Minibinder variants against the prepilin-type processing-associated H-X9-DG protein

This site asked a binder to deal with charge and grease side by side. On the prepilin-type processing-associated H-X9-DG protein from Nitrobacteraceae, arginine, lysine and histidine lay among aliphatic and aromatic side chains, spread over helices, strands and loops. Covering such a surface displaces water from polar and nonpolar groups alike.

Target sequence: MSALMTKPVAAPTAIAVSEHLDRLELTMEGQRLELSAGRLRAACKCAHCLRARIDGVFPAQFDGIAITTVAPIGGYAVNIGFSDGHVRGIYPWAYLLQLSAA

Starting minibinder, 92 residues: SGKSKKKLKKAIKKFPKALKKAVAEGKSPLQAVAEVVEELQEMDPDDLEEFVDNNAELLKKNPEALDALIMFLDDKMSMKTKKKIAKIAAEA

Modelled complex:
């Protein structure tokens, strides 16, 4: 398979936050998917989270976390903010699909 | 590879222009990385490191662009490149 067949993952046809703010709900490639806010927060790859992982201080889990903002970025990704004040999380569509499959 | 070097040359040319445009329009520096993400995703790890080195000062001044680099390219970056990005972020 060429990299082109896997390279751009189509944007979700629907994206919403669950009623209790604890899950991101997606329709991707015709499938409904859910990702918990805690899992999304733990999967953040921003520079600050990268630094925390390198320094060995990144939390293994995030309890009681809620999604506070969801903002699309240029058709490629979504920026997600969280109730702990962390707002730098960027999630490309392929990454969201990868996270949902695990 | 020659394909990777071609993508590197294209991205080095495009990224500063995209960043200047984003800033001028009051948009996030993340947009500049998004403009070159396809080129970046096709680079070998060494060329990706060179892209970061070439643009280190711009990235230091625009930390949201660092976030976008990690986010789109984490699985392609060497640990050496990741440590460079973390150091740039600490200096910003």
């Amino acid at each position: 398979m060429s990299a082109l067949m896997t390279k751009p993952v189509a944007a979700p046809t629907a994206i919403a936050v669950s009623e209790h703010l604890d899950r991101l709900e997606l329709t991707m490639e015709g499938q409904r998917l859910e990702l918990s806010a805690g899992r999304l927060r733990a999967a953040c790859k921003c520079a600050h989270c990268l630094r925390a992982r390198i320094d060995g201080v990144f939390p293994a889990q995030f309890d009681g976390i809620a999604i506070t903002t969801v903002a699309p970025i240029g058709g490629y990704a979504v920026n997600i903010g969280f109730s702990d004040g962390h707002v730098r999380g960027i999630y490309p569509w392929a990454y969201l699909l990868q996270l949902s499959a695990a | 590879s020659g394909k990777s070097k071609k993508k590197l040359k294209k991205a080095i040319k495009k990224f500063p222009k995209a960043l200047k445009k984003a800033v001028a329009e009051g948009k996030s520096p993340l947009q500049a990385v998004a403009e070159v993400v396809e080129e970046l995703q096709e680079m070998d790890p060494d060329d990706l490191e060179e892209f970061v080195d070439n643009n280190a000062e711009l990235l230091k001044k625009n930390p949201e662009a660092l976030d976008a680099l990690i986010m789109f390219l984490d699985d392609k970056m060497s640990m050496k490149t990741k440590k460079k990005i973390a150091k740039i972020a600490a200096e910003a």

All structures and binding effects described here came from computation, not from measurement. Each round applied one or two swaps to the best design so far and was judged against it. Swapped positions always refer to the binder.

Round 1. Swapping D to T at position 67 and A to M at position 68, both in helix 4, weakened predicted binding. The pair removed a negative charge and added bulk beside it. Neither this variant nor the start could be placed reliably on the target, so contacts offered no explanation.

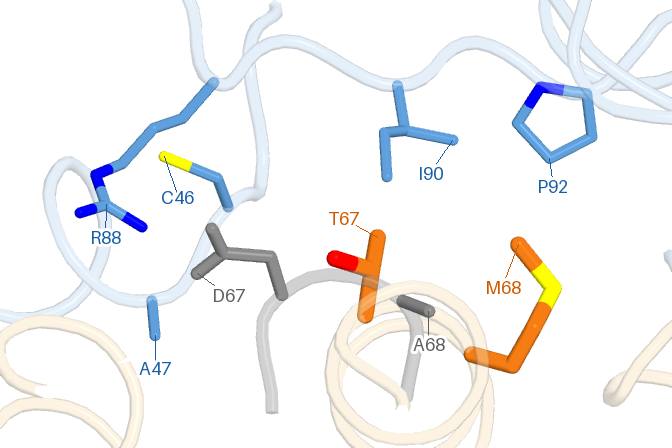
D to T at position 67 and A to M at position 68, with old side chains gray, new ones orange, and target residues including C46, A47, R88 and I90 blue. Each close-up shows one of several predicted models, with close polar atoms joined by dashes; the text follows the consensus of the predictions, so the two can differ.

Round 2. With D to I at position 67 alone, computed binding went down. A branched hydrocarbon replaced the carboxylate, which suggested that the acid was useful, although the binding geometry remained uncertain.

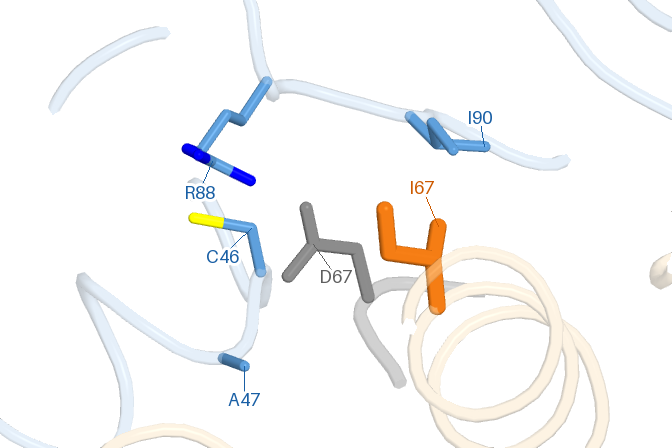
D to I at position 67, with target C46, A47, R88 and I90.

Round 3. M to Y at position 71 in helix 4, together with A to E at position 86 in helix 5, was inferior by the score. Without a dependable model of the complex, neither the rigid ring nor the added acid could be singled out.

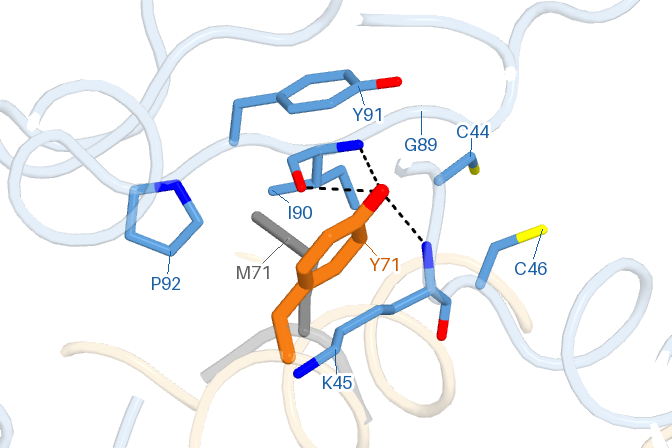
M to Y at position 71, with target residues including K45, C46, I90 and P92.

Round 4. The modelled interaction got weaker with D to A at position 67. The binder's placement was again unresolved, but since even a small replacement hurt, loss of the acid seemed a likelier cause than crowding.

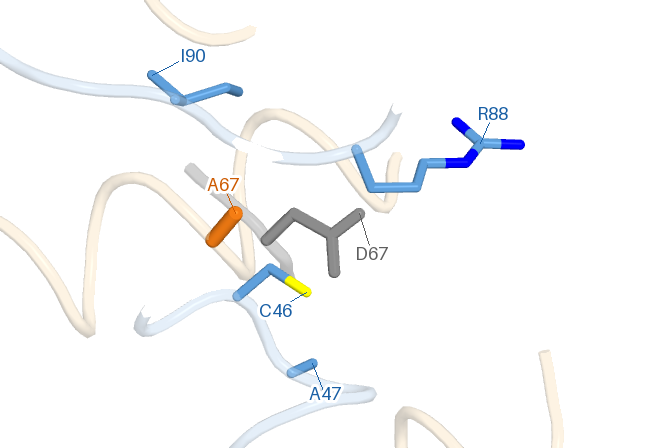
D to A at position 67, with target C46, A47, R88 and I90.

Round 5. L to F at position 66 and I to E at position 70 lowered computed binding. Helix 4 traded aliphatic side chains for an aromatic ring and a charge, with no trustworthy contacts to show which mattered.

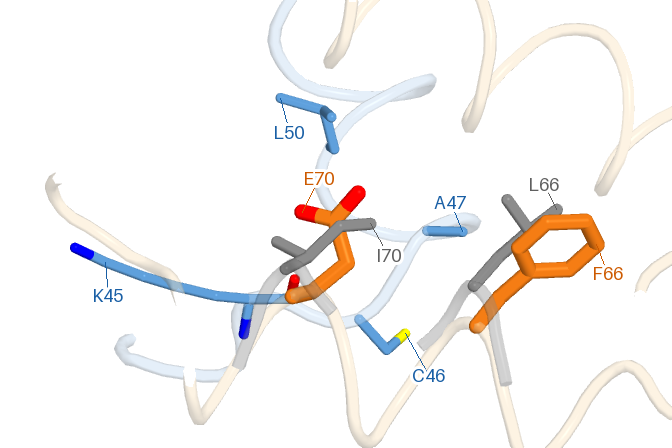
L to F at position 66 and I to E at position 70, with target K45, C46, A47 and L50.

Round 6. Predicted binding was weaker after I to Q at position 70 and K to Y at position 82. Helix 4 gained an amide and helix 5 lost a positive charge. The complex stayed ill-defined, and the effects could not be separated.

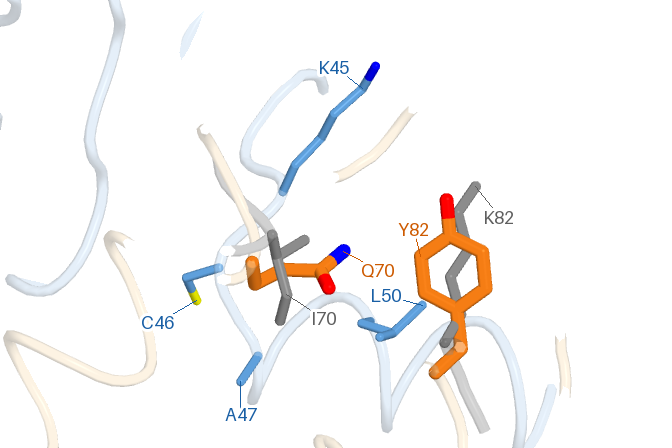
I to Q at position 70 and K to Y at position 82, with target K45, C46, A47 and L50.

Round 7. Q to D at position 41 left computed binding about the same. A shorter, acidic side chain in helix 2 did not settle the binder onto the target, and the swap was not kept.

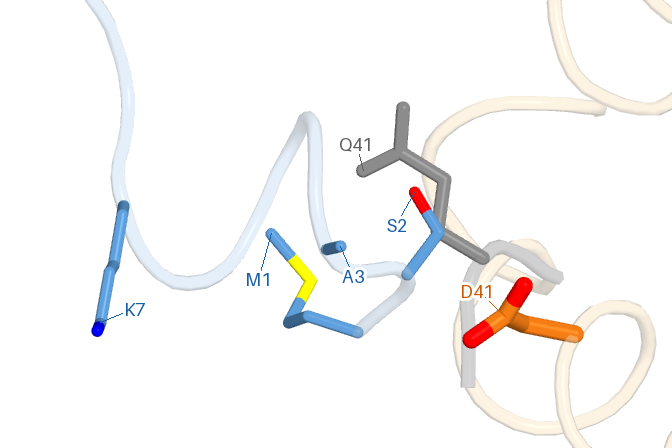
Q to D at position 41, with target M1, S2, A3 and K7.

Round 8. L to Y at position 66 was inferior by the score. Along with round 5, this hinted that an aromatic ring suited the position less than leucine, though no reliable geometry backed that reading. The start remained the best design so far.

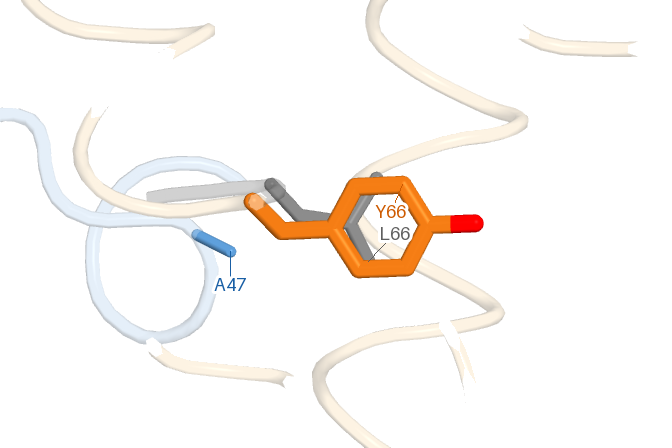
L to Y at position 66, with target A47.

Round 9. A to D at position 89, in helix 5, made predicted binding far stronger. The binder now took up a well-defined position, in which D89 formed salt bridges with target R51 and R88, hydrogen-bonded to target H48, and lay against A47 and H48. Alanine's methyl group could offer the arginines no countercharge, so the carboxylate probably anchored the helix at this basic patch. This variant became the best design so far.

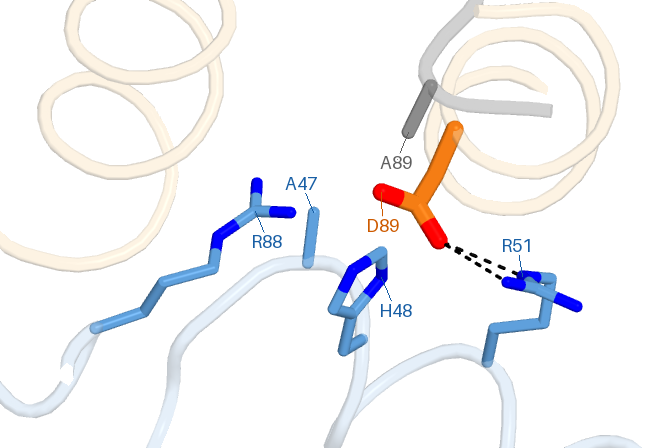
A to D at position 89, with target A47, H48, R51 and R88.

Round 10. Computed binding went down sharply with D to T at position 89. Threonine still touched target A47 and H48, but the salt bridges and the hydrogen bond to H48 were gone. Target R51 gained a hydrogen bond to the backbone of binder A86 and lost contact with binder A90. Because threonine is similar in size but neutral, charge appeared to be aspartate's main contribution.

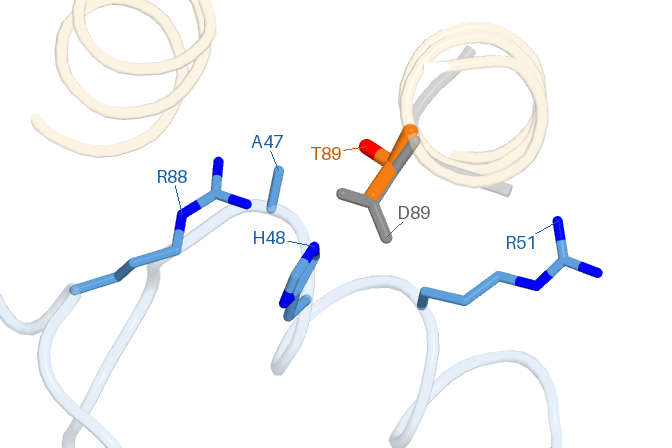
D to T at position 89, with target A47, H48, R51 and R88.

Round 11. D to L at position 75 and A to G at position 90 made the modelled interaction much weaker. In a binder loop, D75 had hydrogen-bonded to the backbone of target M1 and S2, whereas leucine only grazed M1. In helix 5, glycine gave up most of alanine's contact with target R51, and it generally destabilizes helices too. Binder D74 also lost contact with target K45. Either swap could have caused the drop.

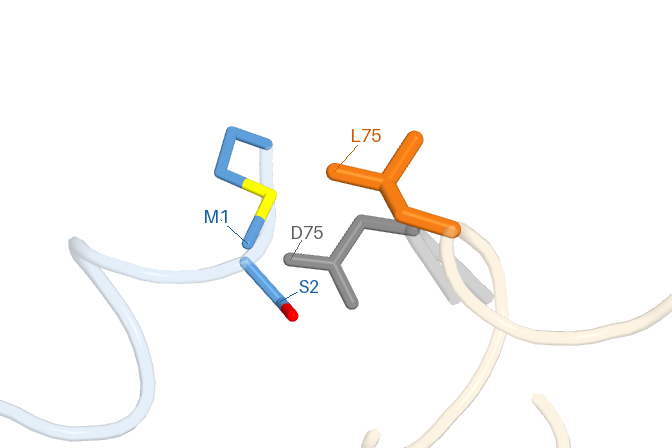
D to L at position 75, with target M1 and S2.

Round 12. K to Q at position 82 made no clear difference to predicted binding. Both side chains rested against target L50, suggesting that this contact relied on the carbon chain more than on the charged tip. Lysine was retained.

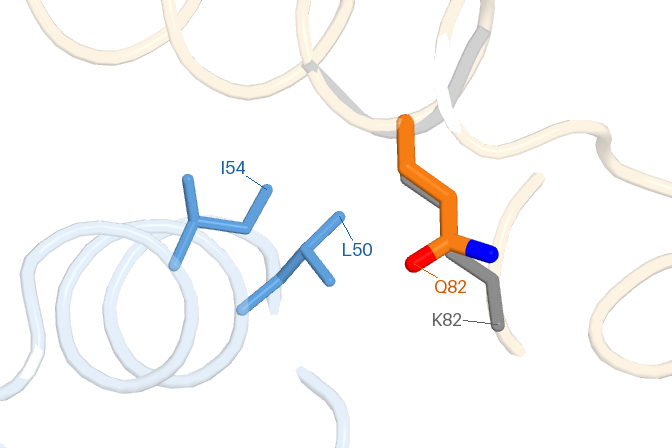
K to Q at position 82, with target L50 and I54.

Round 13. Computed binding went up with I to S at position 70. Isoleucine had leaned on target K45, A47 and L50. Serine instead sat against C46 and A47 and hydrogen-bonded to the backbone of K45 and C46, while binder D67 and F72 gained packing with target R88 and M5, respectively. A short hydroxyl side chain plausibly matched this stretch of backbone in a way that the longer glutamate and glutamine could not, though those were tested only in pairs. S70 was carried forward with D89.

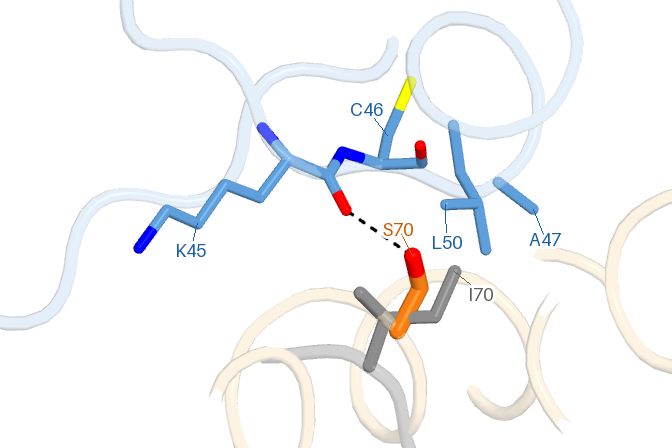
I to S at position 70, with target K45, C46, A47 and L50.

Round 14. D to Y at position 89 weakened predicted binding. The ring spread across target A47, H48, R51 and R88 and kept a hydrogen bond to H48, but it could form no salt bridges. Binder S70 and A90 also lost some packing. Broader contact apparently did not replace charge pairing.

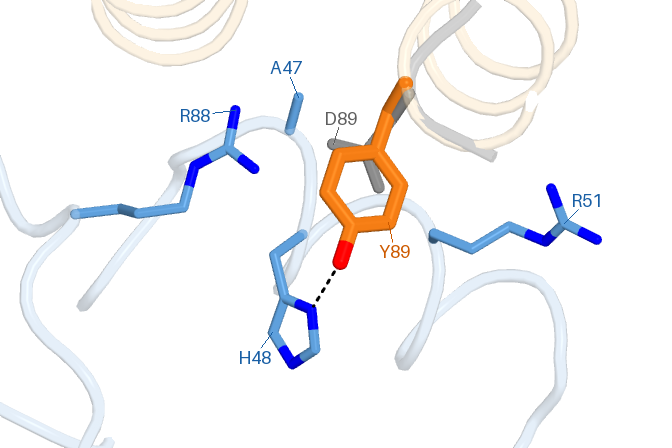
D to Y at position 89, with target A47, H48, R51 and R88.

Round 15. D to A at position 67, now in the design carrying S70 and D89, was far inferior by the score. The aspartate had formed a salt bridge with target R88 and a hydrogen bond to the backbone of target A47, while lying against C46. Alanine only brushed these residues. Contacts also shifted at binder L30, P63 and M71, but the missing polar bonds were the likeliest cause.

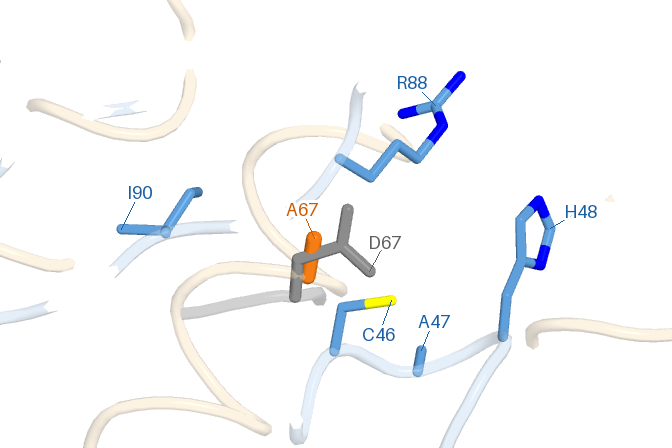
D to A at position 67, with target C46, A47, H48, R88 and I90.

Round 16. The modelled interaction got much weaker with D to Y at position 67. Tyrosine contacted target C46 and A47 and hydrogen-bonded to R88, yet it lacked aspartate's salt bridge and backbone bond. Binder D89 also lost its salt bridge to target R88, although binder D75 gained one to target K45. The bulky neutral ring may have disturbed the charge network around R88.

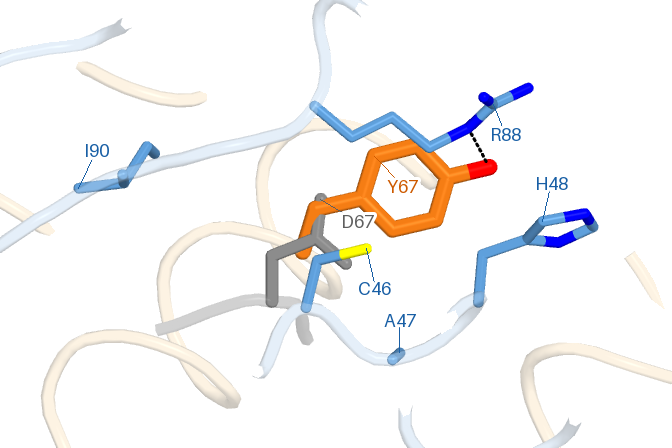
D to Y at position 67, with target C46, A47, H48, R88 and I90.

Round 17. After A to L at position 68, computed binding stayed about level. Leucine pressed against target I90, which alanine had scarcely reached, but binder L30 lost its own contact there. Binder M79 met target I54, while binder D89 lost its hydrogen bond to target H48. Gains and losses seemed to cancel, and alanine stayed.

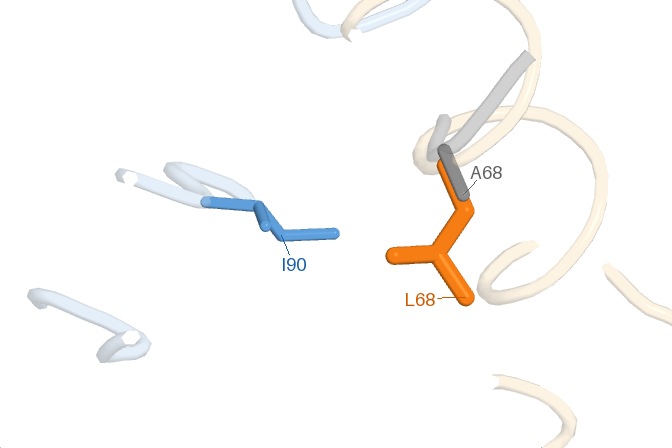
A to L at position 68, with target I90.

Round 18. L to A at position 30 with F to Q at position 72 was superior by the score. In helix 2, leucine had contacted target I73, Y76 and I90; alanine kept I73, and its backbone hydrogen-bonded to Y76. In helix 4, phenylalanine had covered target L4, M5 and P92, whereas glutamine only skimmed P92. The M79 gain and D89 loss of round 17 recurred. A smaller residue may have let helix 2 approach the target's strands, but neither swap was tested alone. Both were carried forward.

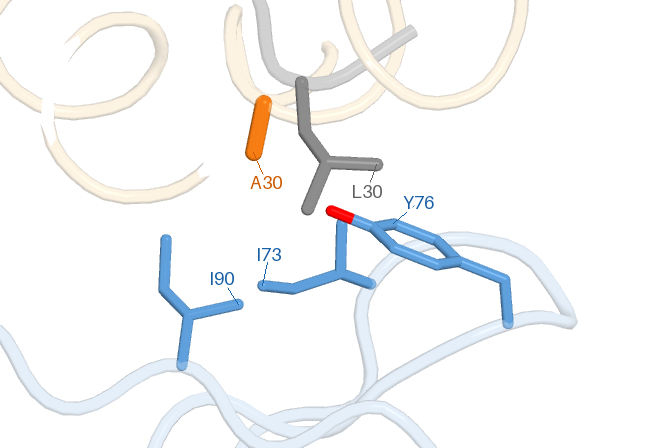
L to A at position 30, with target I73, Y76 and I90.

Round 19. Q to F at position 41 brought computed binding down. Glutamine had made only glancing contact with target M1, while the ring lay on target M5 and T6. Binder M71 moved off target P92 and onto C44, C46 and I90. These contacts did not clearly explain the decline, and the swap was dropped.

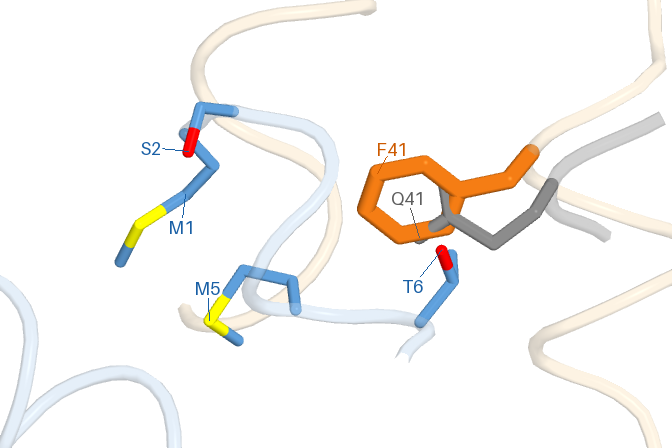
Q to F at position 41, with target M1, S2, M5 and T6.

The best design overall came from round 18. It carried L to A at position 30, I to S at position 70, F to Q at position 72 and A to D at position 89. Its predicted binding was far stronger than that of the start, and its interface was modelled with confidence.

Final sequence: SGKSKKKLKKAIKKFPKALKKAVAEGKSPAQAVAEVVEELQEMDPDDLEEFVDNNAELLKKNPEALDALSMQLDDKMSMKTKKKIAKIDAEA

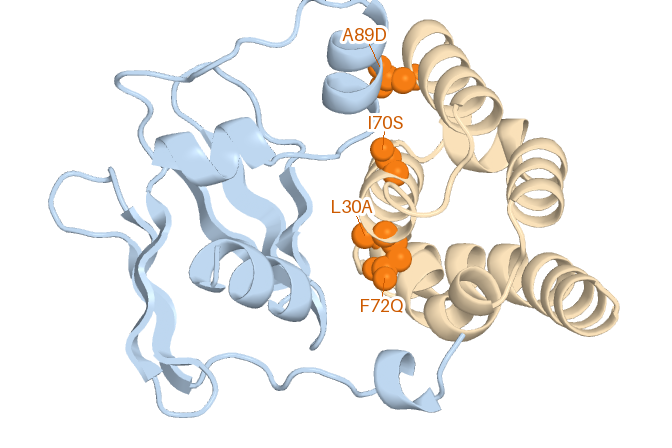
The whole final complex, with the target pale blue, the binder pale orange and the side chains that differ from the start as orange spheres.

Above all, the predictions favored short acidic side chains facing the target's arginines. Binder D89 paired with target R51 and R88, and binder D67 engaged target R88 and the backbone of A47. They also favored a small hydroxyl at position 70, which in the final model bonded to the backbone of target K45. Binder M71 and D74 held that same lysine through a backbone hydrogen bond and a salt bridge, respectively.

Around this polar core, helix 2 met target I73 and Y76, and helix 5 covered target L50 and I54. Alanine at position 30 and glutamine at position 72 were favored as a pair. The changes to avoid, by these predictions, were neutral replacements at 67 or 89, whether small or large, aromatic rings at 41 or 66, and leucine at 75 combined with glycine at 90.